# Side chains at the interface: a minibinder for an SRPBCC family protein

The target, an SRPBCC family protein from Flavobacteriales: MKYKTEILIKKPIQEVIHKMDSADNMKHWQEGLVGAEHISGLPGQLGAKMKLTYDFGQRKMELIETITKQNFPREFHATYSTKGVRNIQQNYFESTANGHTKWIGENEFQPTNFMMNAMLFLMPKAFKKQTKTYMINFKNFVEQGISVANA

The starting design, a 68-residue minibinder: MSKRKRRLYKVLDDLAEALAKAIKELGLAPPSVSEEEIAAAIYMTLLMDAYANNGKDYIGPPTDDDAQ

Backbone model:
């Protein structure tokens, strides 16, 4: 399952990338994130792996991020894997004429079990909604300093 | 974790467990798929849907008690 999202961030591209290129900042725009632990490779570089841990109250989730391309400020690509699904994510960043930043996200979700395949078929809009939600959270964080860590 | 988030997570967990039980009892999933696997997938999908509007569709709009 594939989709494209985009958002306008009213800040210069170097400031956007500086905020995004920080594992410590992720908790401010990724709901539920409680851990980000380097596993292997050179942090922030091609092939680096990081374990992301989320606490959603009744359930916990771990994602393994693998960086597949790092070419800031223009692009950053990674895969995210957990039980039942793999996400291929491509991120592109463009400066606008007004000195703002357009963030374009391209996502593919590859189910690896029956239940996630069923959920991707039955509720595909929920996945795109989640992507838009965390992109909006990041926009609010960069533009206004609003953090989801206290929500 | 806020009071509202705890309430949301509980509602979603209860809903996912009830739906997983029904799906299993109705034979709507392969026999090799456990009820817990069904519940986990439903819970995460419902959570993604709920975050778009701070759980409004599941637990109603925020109240003064939710501002903790």
């Amino acid at each position: 399952m594939k989709y494209k999202t985009e958002i306008l961030i009213k800040k210069p591209i170097q400031e956007v990338i500086h905020k995004m290129d920080s594992a410590d900042n992720m908790k401010h725009w990724q709901e539920g994130l409680v851990g980000a632990e380097h596993i292997s490779g050179l942090p922030g570089q091609l092939g680096a792996k990081m374990k992301l841990t989320y606490d959603f109250g009744q359930r916990k989730m771990e994602l393994i991020e693998t960086i597949t391309k790092q070419n800031f400020p223009r692009e950053f690509h990674a895969t995210y894997s957990t039980k039942g699904v793999r996400n291929i994510q491509q991120n592109y960043f463009e400066s606008t004429a007004n000195g703002h930043t357009k963030w374009i996200g391209e996502n593919e979700f590859q189910p690896t079990n029956f239940m996630m395949n069923a959920m991707l078929f039955l509720m595909p809009k929920a996945f795109k909604k989640q992507t838009k939600t965390y992109m909006i959270n990041f926009k609010n964080f960069v533009e206004q300093g609003i953090s989801v860590a206290n929500a | 974790m806020s009071k509202r988030k705890r309430r949301l997570y509980k509602v979603l967990d209860d809903l996912a467990e009830a739906l997983a039980k029904a799906i299993k009892e109705l034979g709507l999933a392969p026999p090799s798929v456990s009820e817990e696997e069904i519940a986990a997938a439903i819970y995460m999908t419902l959570l993604m849907d709920a975050y778009a509007n701070n759980g409004k569709d599941y637990i109603g709009p925020p109240t003064d008690d939710d501002a903790q």

The site on the target combines hydrophobic residues on strands (F56, M61) and helices (F114, M115, M119, F127) with the charged E31, R59 and K129. The binder's second helix covers most of this surface, while its first helix reaches target E31 and the stretch from F56 to R59.

All structures and binding effects here are computed predictions, not measurements. Each variant makes one binder mutation in the best design so far and is compared with that design.

## 1. L47K

How does L47K affect binding? Predicted binding suffers badly. Binder L47, in the second helix, rests against target F56, and with lysine the complex cannot be modelled reliably. A charge is probably a poor partner for that aromatic ring.

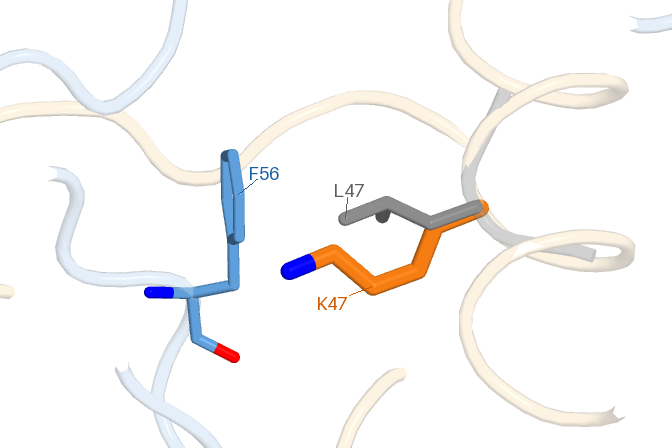
L47K overlaid on the earlier pose, with the old side chain gray, the new one orange and target F56 blue. In every panel, a dashed line is a polar contact in that particular model; the description keeps to bonds found in a majority of the models.

## 2. I42E

Is I42E beneficial, detrimental or neutral? Strongly detrimental, by prediction. Binder I42, in the second helix, only grazes target M119, yet the glutamate variant finds no dependable placement. Even the edge of this hydrophobic patch may tolerate charge poorly.

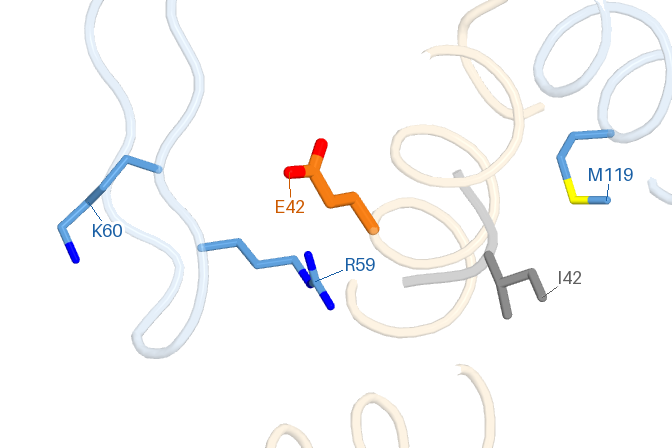
I42E overlaid on the earlier pose, with target R59, K60 and M119.

## 3. E37M

Should we expect E37M to boost binding? No, expect a steep decline. Binder E37, early in the second helix, just brushes target N113 and M115, and methionine leaves the binding mode uncertain. Such light contacts do not explain the loss.

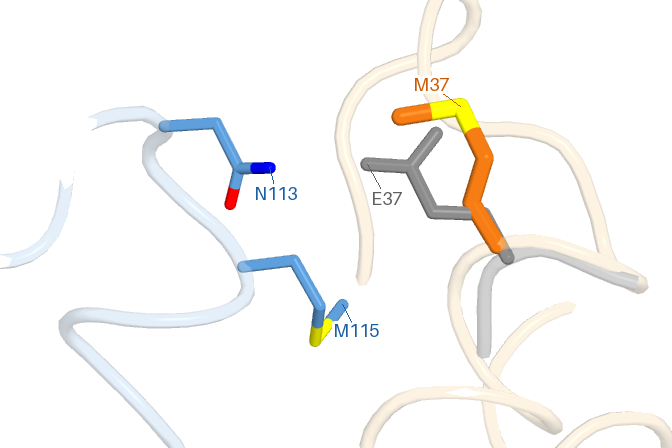
E37M with target N113 and M115.

## 4. I38Q

Does the I38Q variant bind less or more avidly? Far less avidly, the prediction says. Binder I38, in the second helix, lies against target M115. Glutamine yields no convincing complex, perhaps because its amide cannot reproduce isoleucine's compact, nonpolar fit.

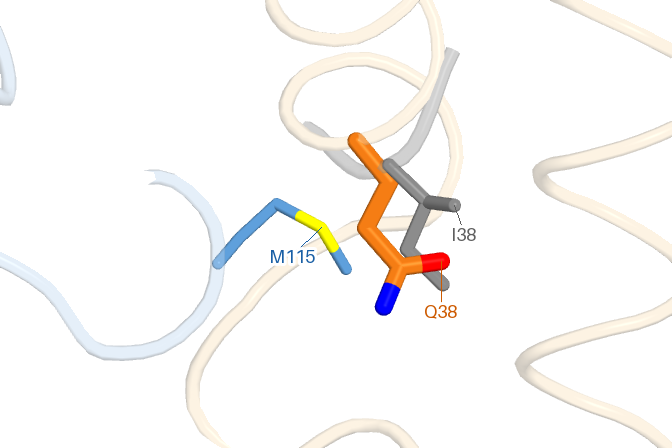
I38Q with target M115.

## 5. A41L

How would the binder fare with A41L? Likely worse than the best design so far. Binder A41 faces target M115 from the second helix, and leucine leaves the docking unresolved. There may be room here only for a small side chain.

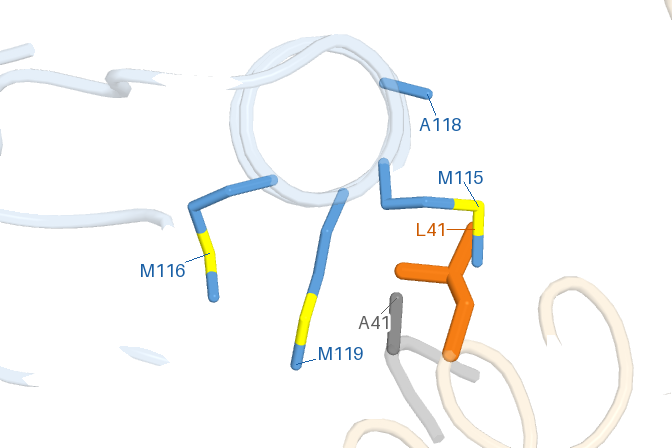
A41L with target M115, M116, A118 and M119.

## 6. I42Y

What does I42Y do to binding? Modelled binding suffers. Isoleucine's light touch on target M119 gives way to an uncertain complex. Since glutamate also loses here, and more heavily, the position seems to prefer a nonpolar side chain of moderate size.

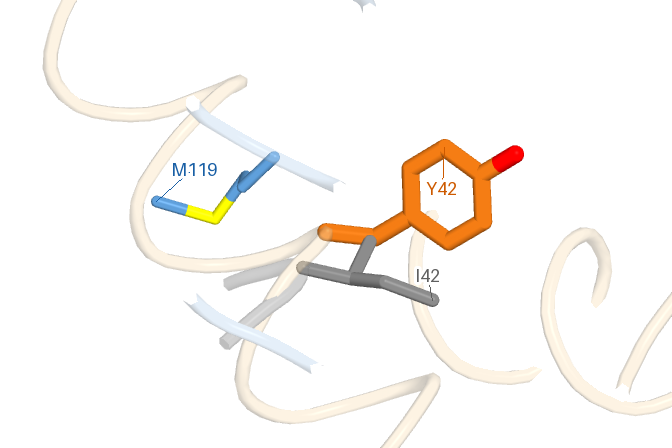
I42Y with target M119.

## 7. K5T

Is K5T helpful, harmful or neutral? It is predicted to be very harmful. Binder K5, in the first helix, forms a salt bridge with target E31 and touches target A151. The variant has no trustworthy pose, plausibly because threonine lacks both lysine's reach and its charge.

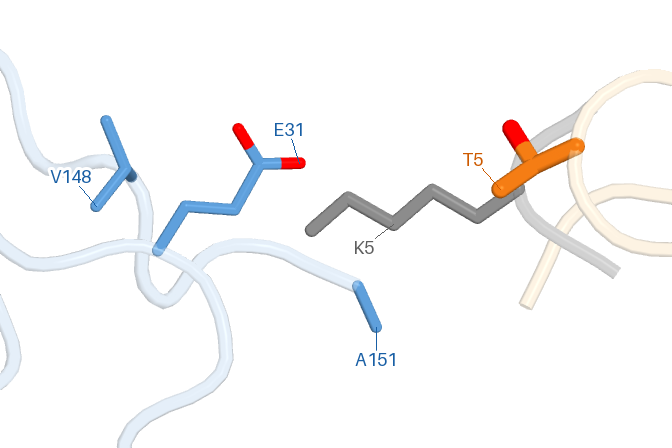
K5T with target E31, V148 and A151.

## 8. D13N

Should we expect D13N to strengthen binding? Yes, a large boost is predicted, and D13N is carried forward. Binder D13, in the first helix, touches target Q58 and forms a salt bridge with target R59. Asparagine keeps the first contact and hydrogen-bonds to the arginine, while binder L46 gains contact with target M123.

In the starting design, binder E36 also pairs with target R59. A second negative charge may therefore add little, and a neutral amide costs less to withdraw from water.

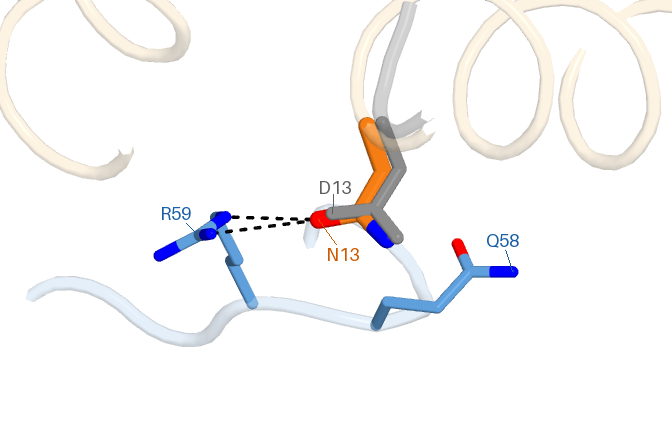
D13N with target Q58 and R59.

## 9. I38Y

Does the I38Y variant hold the target less or more tightly? Much less tightly, as modelled. Tyrosine still meets target M115, but binder V33 loses target F114 and M115. Binder M44 trades target M116 for F56, and binder E37 gains a salt bridge to target K83. The ring probably displaces its neighbours, so neither it nor glutamine matches isoleucine's fit.

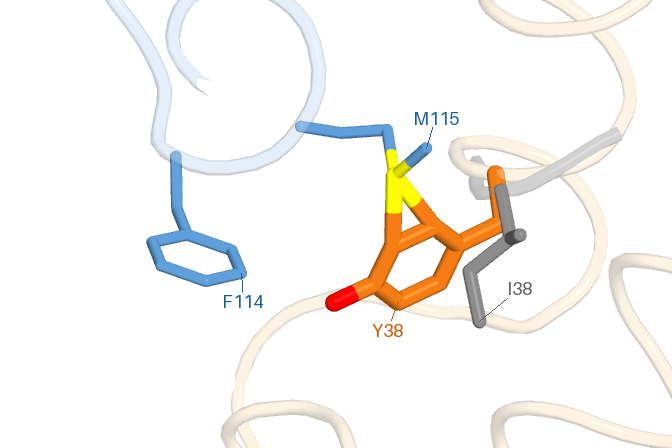
I38Y with target F114 and M115.

## 10. Y43N

Were the binder to carry Y43N, how would it fare? Likely far worse. Binder Y43, in the second helix, lies against target F56 and R59, whereas the asparagine variant cannot be placed with confidence. A short amide presumably cannot replace the ring's broad surface.

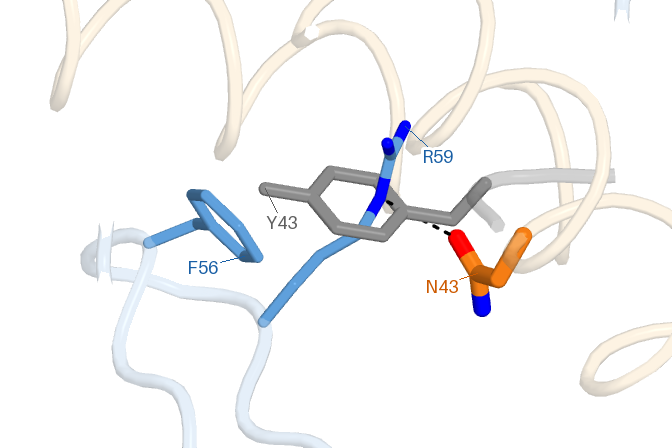
Y43N with target F56 and R59.

## 11. L46N

What is the effect of L46N? Computed binding falls sharply. Binder L46, in the second helix, makes the contact with target M123 that appears alongside D13N. Asparagine gives no reliable complex, suggesting that this methionine needs a nonpolar partner.

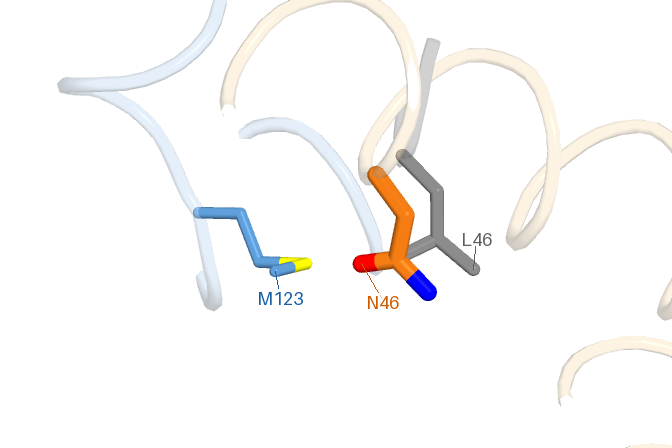
L46N with target M123.

## 12. Y9T

Does Y9T count as beneficial, detrimental or neutral? Highly detrimental, in the prediction. Binder Y9 reaches from the first helix to target F56 and G57. With threonine the arrangement is uncertain, probably because the side chain is too short to span that gap.

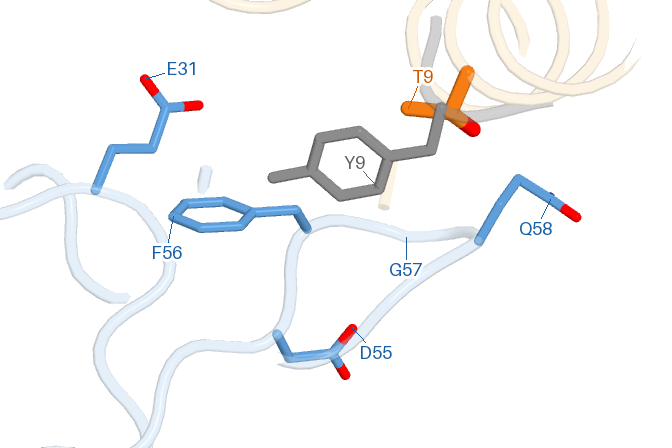
Y9T with target E31, D55, F56, G57 and Q58.

## 13. D49R

Is D49R likely to boost binding? No, expect a large drop. Binder D49, in the second helix, touches target M123 and forms a salt bridge with target K129. Arginine produces no credible pose, and may turn that attraction into repulsion.

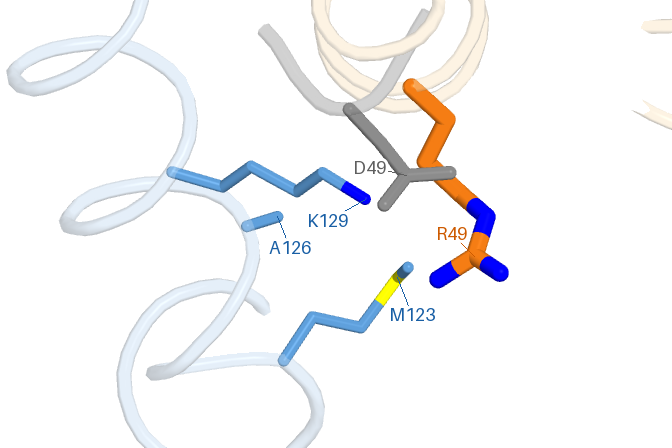
D49R with target M123, A126 and K129.

## 14. M48A

Does the M48A variant bind less or more avidly? More avidly, by prediction, so M48A joins D13N. Binder M48, in the second helix, sits against target A126, F127 and Q130, and alanine keeps those partners. Binder E37 now meets target N113 and hydrogen-bonds to the backbone of target F114 and M115, although binder Y9 loses target G57 and binder V33 loses target M115. The smaller side chain may let the helix settle more snugly.

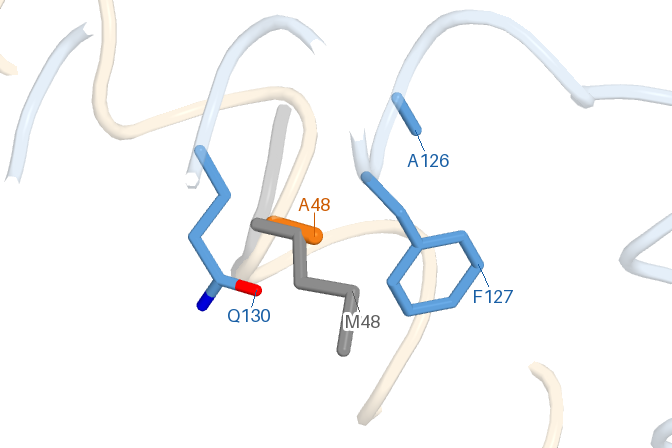
M48A with target A126, F127 and Q130.

## 15. Y51Q

How would a binder carrying Y51Q fare? Likely better than the best design so far, and Y51Q is kept too. Binder Y51, at the end of the second helix, contacts target E31, Q130, T133 and Y134, with a hydrogen bond to the E31 backbone. Glutamine gives up that bond and T133, still touches E31 and Y134, and hydrogen-bonds to Q130 and Y134. A flexible amide that both donates and accepts hydrogen bonds seems to suit this polar corner.

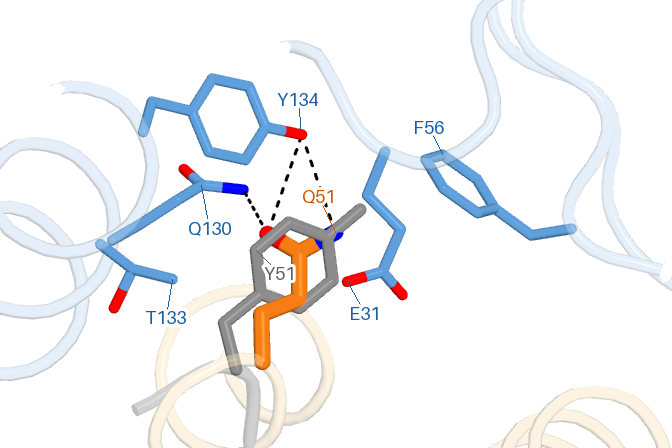
Y51Q with target E31, F56, Q130, T133 and Y134.

## 16. E37F

How does binding respond to E37F? It is predicted to suffer greatly. Phenylalanine meets target M115, A118 and M119 but cannot make glutamate's hydrogen bonds to the target backbone. Binder Y9 and A41 gain contacts, yet binder P30 and V33 lose target F114, and binder I38 loses target M115. Together with E37M, this suggests that a hydrophobic side chain cannot replace a hydrogen-bond acceptor at the start of this target helix.

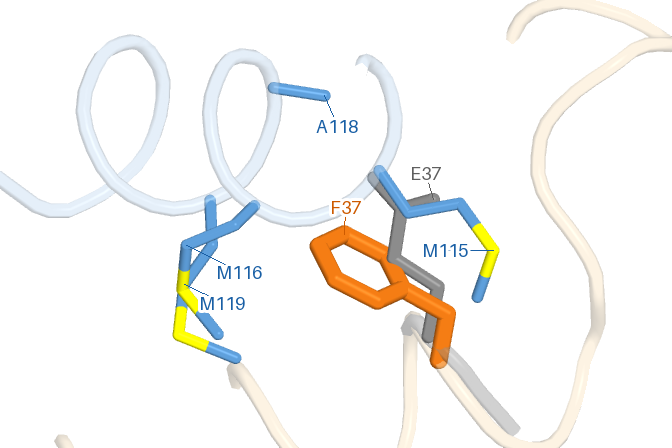
E37F with target M115, M116, A118 and M119, the earlier binder overlaid on the new pose.

## 17. D57W

Is D57W favourable, unfavourable or neutral? Very unfavourable, as computed. Binder D57, in the loop after the second helix, forms a salt bridge with target K129, whereas tryptophan finds no lasting partner. Binder L47 gains target M61, but binder I42 loses target M119, and binder D49 loses target M123 and its backbone hydrogen bond to K129. The salt bridge may steady this end of the interface.

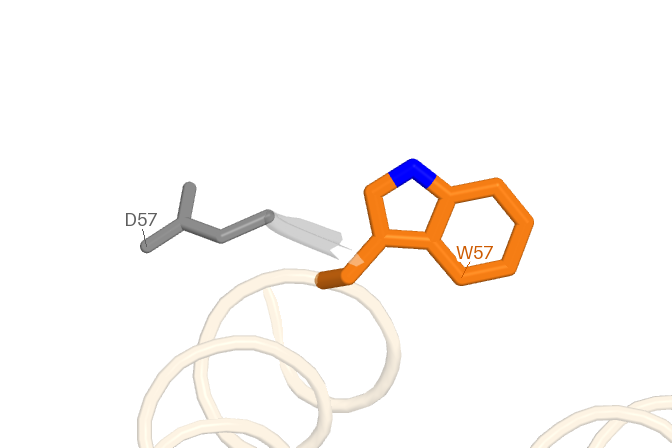
D57W, the earlier binder overlaid on the new pose, with no target residue near enough to draw.

## 18. M44I

Should we expect a boost from M44I? No, expect about the same binding, so M44 stays. From the second helix, binder M44 touches target M61, V85 and M116. Isoleucine drops only V85, which suggests that this hydrophobic spot accepts some change of shape.

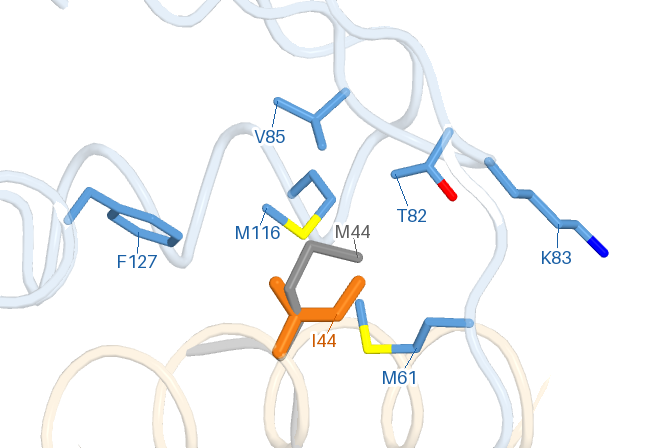
M44I with target M61, T82, K83, V85, M116 and F127.

## 19. D49Y

Does the D49Y variant bind less or more tightly? Far less tightly, the modelling indicates. Tyrosine keeps target A126 but loses target M123, along with the salt bridge and backbone hydrogen bond to target K129. Binder I42, M44 and Q51 also lose target M119, V85 and E31, respectively. As with D49R, the missing negative charge is a likely cause.

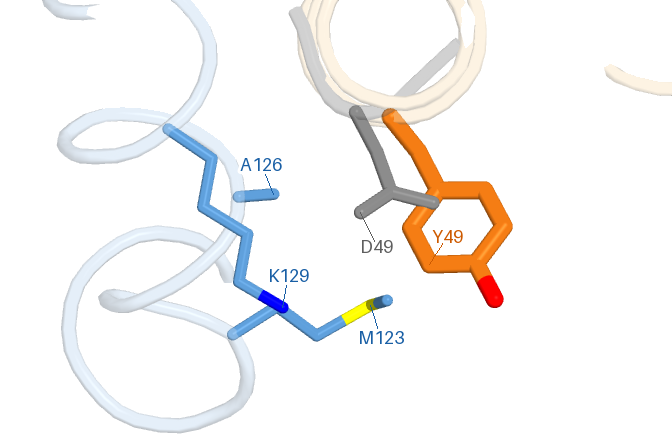
D49Y with target M123, A126 and K129.

## The best design and what the target wants

The best design overall is D13N+M48A+Y51Q, predicted to bind far better than the starting design.

Its sequence: MSKRKRRLYKVLNDLAEALAKAIKELGLAPPSVSEEEIAAAIYMTLLADAQANNGKDYIGPPTDDDAQ

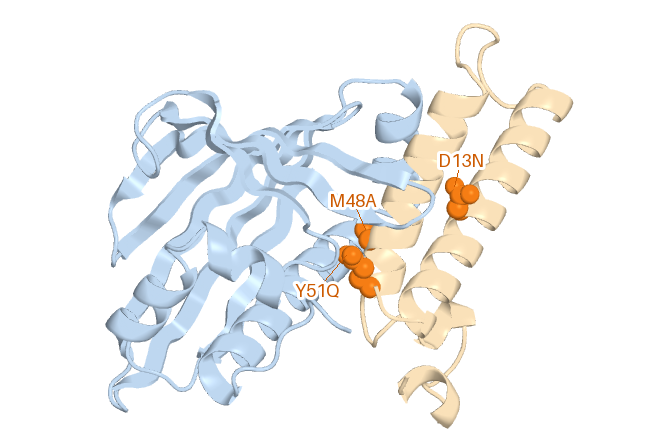
The whole final complex, with the target pale blue, the binder pale orange and the side chains of D13N+M48A+Y51Q as orange spheres.

The predictions favor a hydrophobic centre with closely matched shapes. Binder Y9, Y43 and L47 supply aromatic and aliphatic surface around target F56. Binder I38, I42 and L46 do best with medium-sized nonpolar side chains near the target's methionines, and binder position 44 accepts methionine or isoleucine. At binder positions 41 and 48, alanine is preferred to the larger residue compared with it.

Around that centre, they favor specific polar partners: positive binder K5 for target E31, negative binder D49 and D57 for target K129, and binder E37 for the backbone of target F114 and M115. Neutral amides are preferred at binder position 13, facing target R59, and at position 51, facing target Q130 and Y134.

The predictions argue against charged or small polar residues at the hydrophobic contacts, extra bulk at binder positions 38, 41 and 42, and loss of the charged side chains at 5, 37, 49 and 57.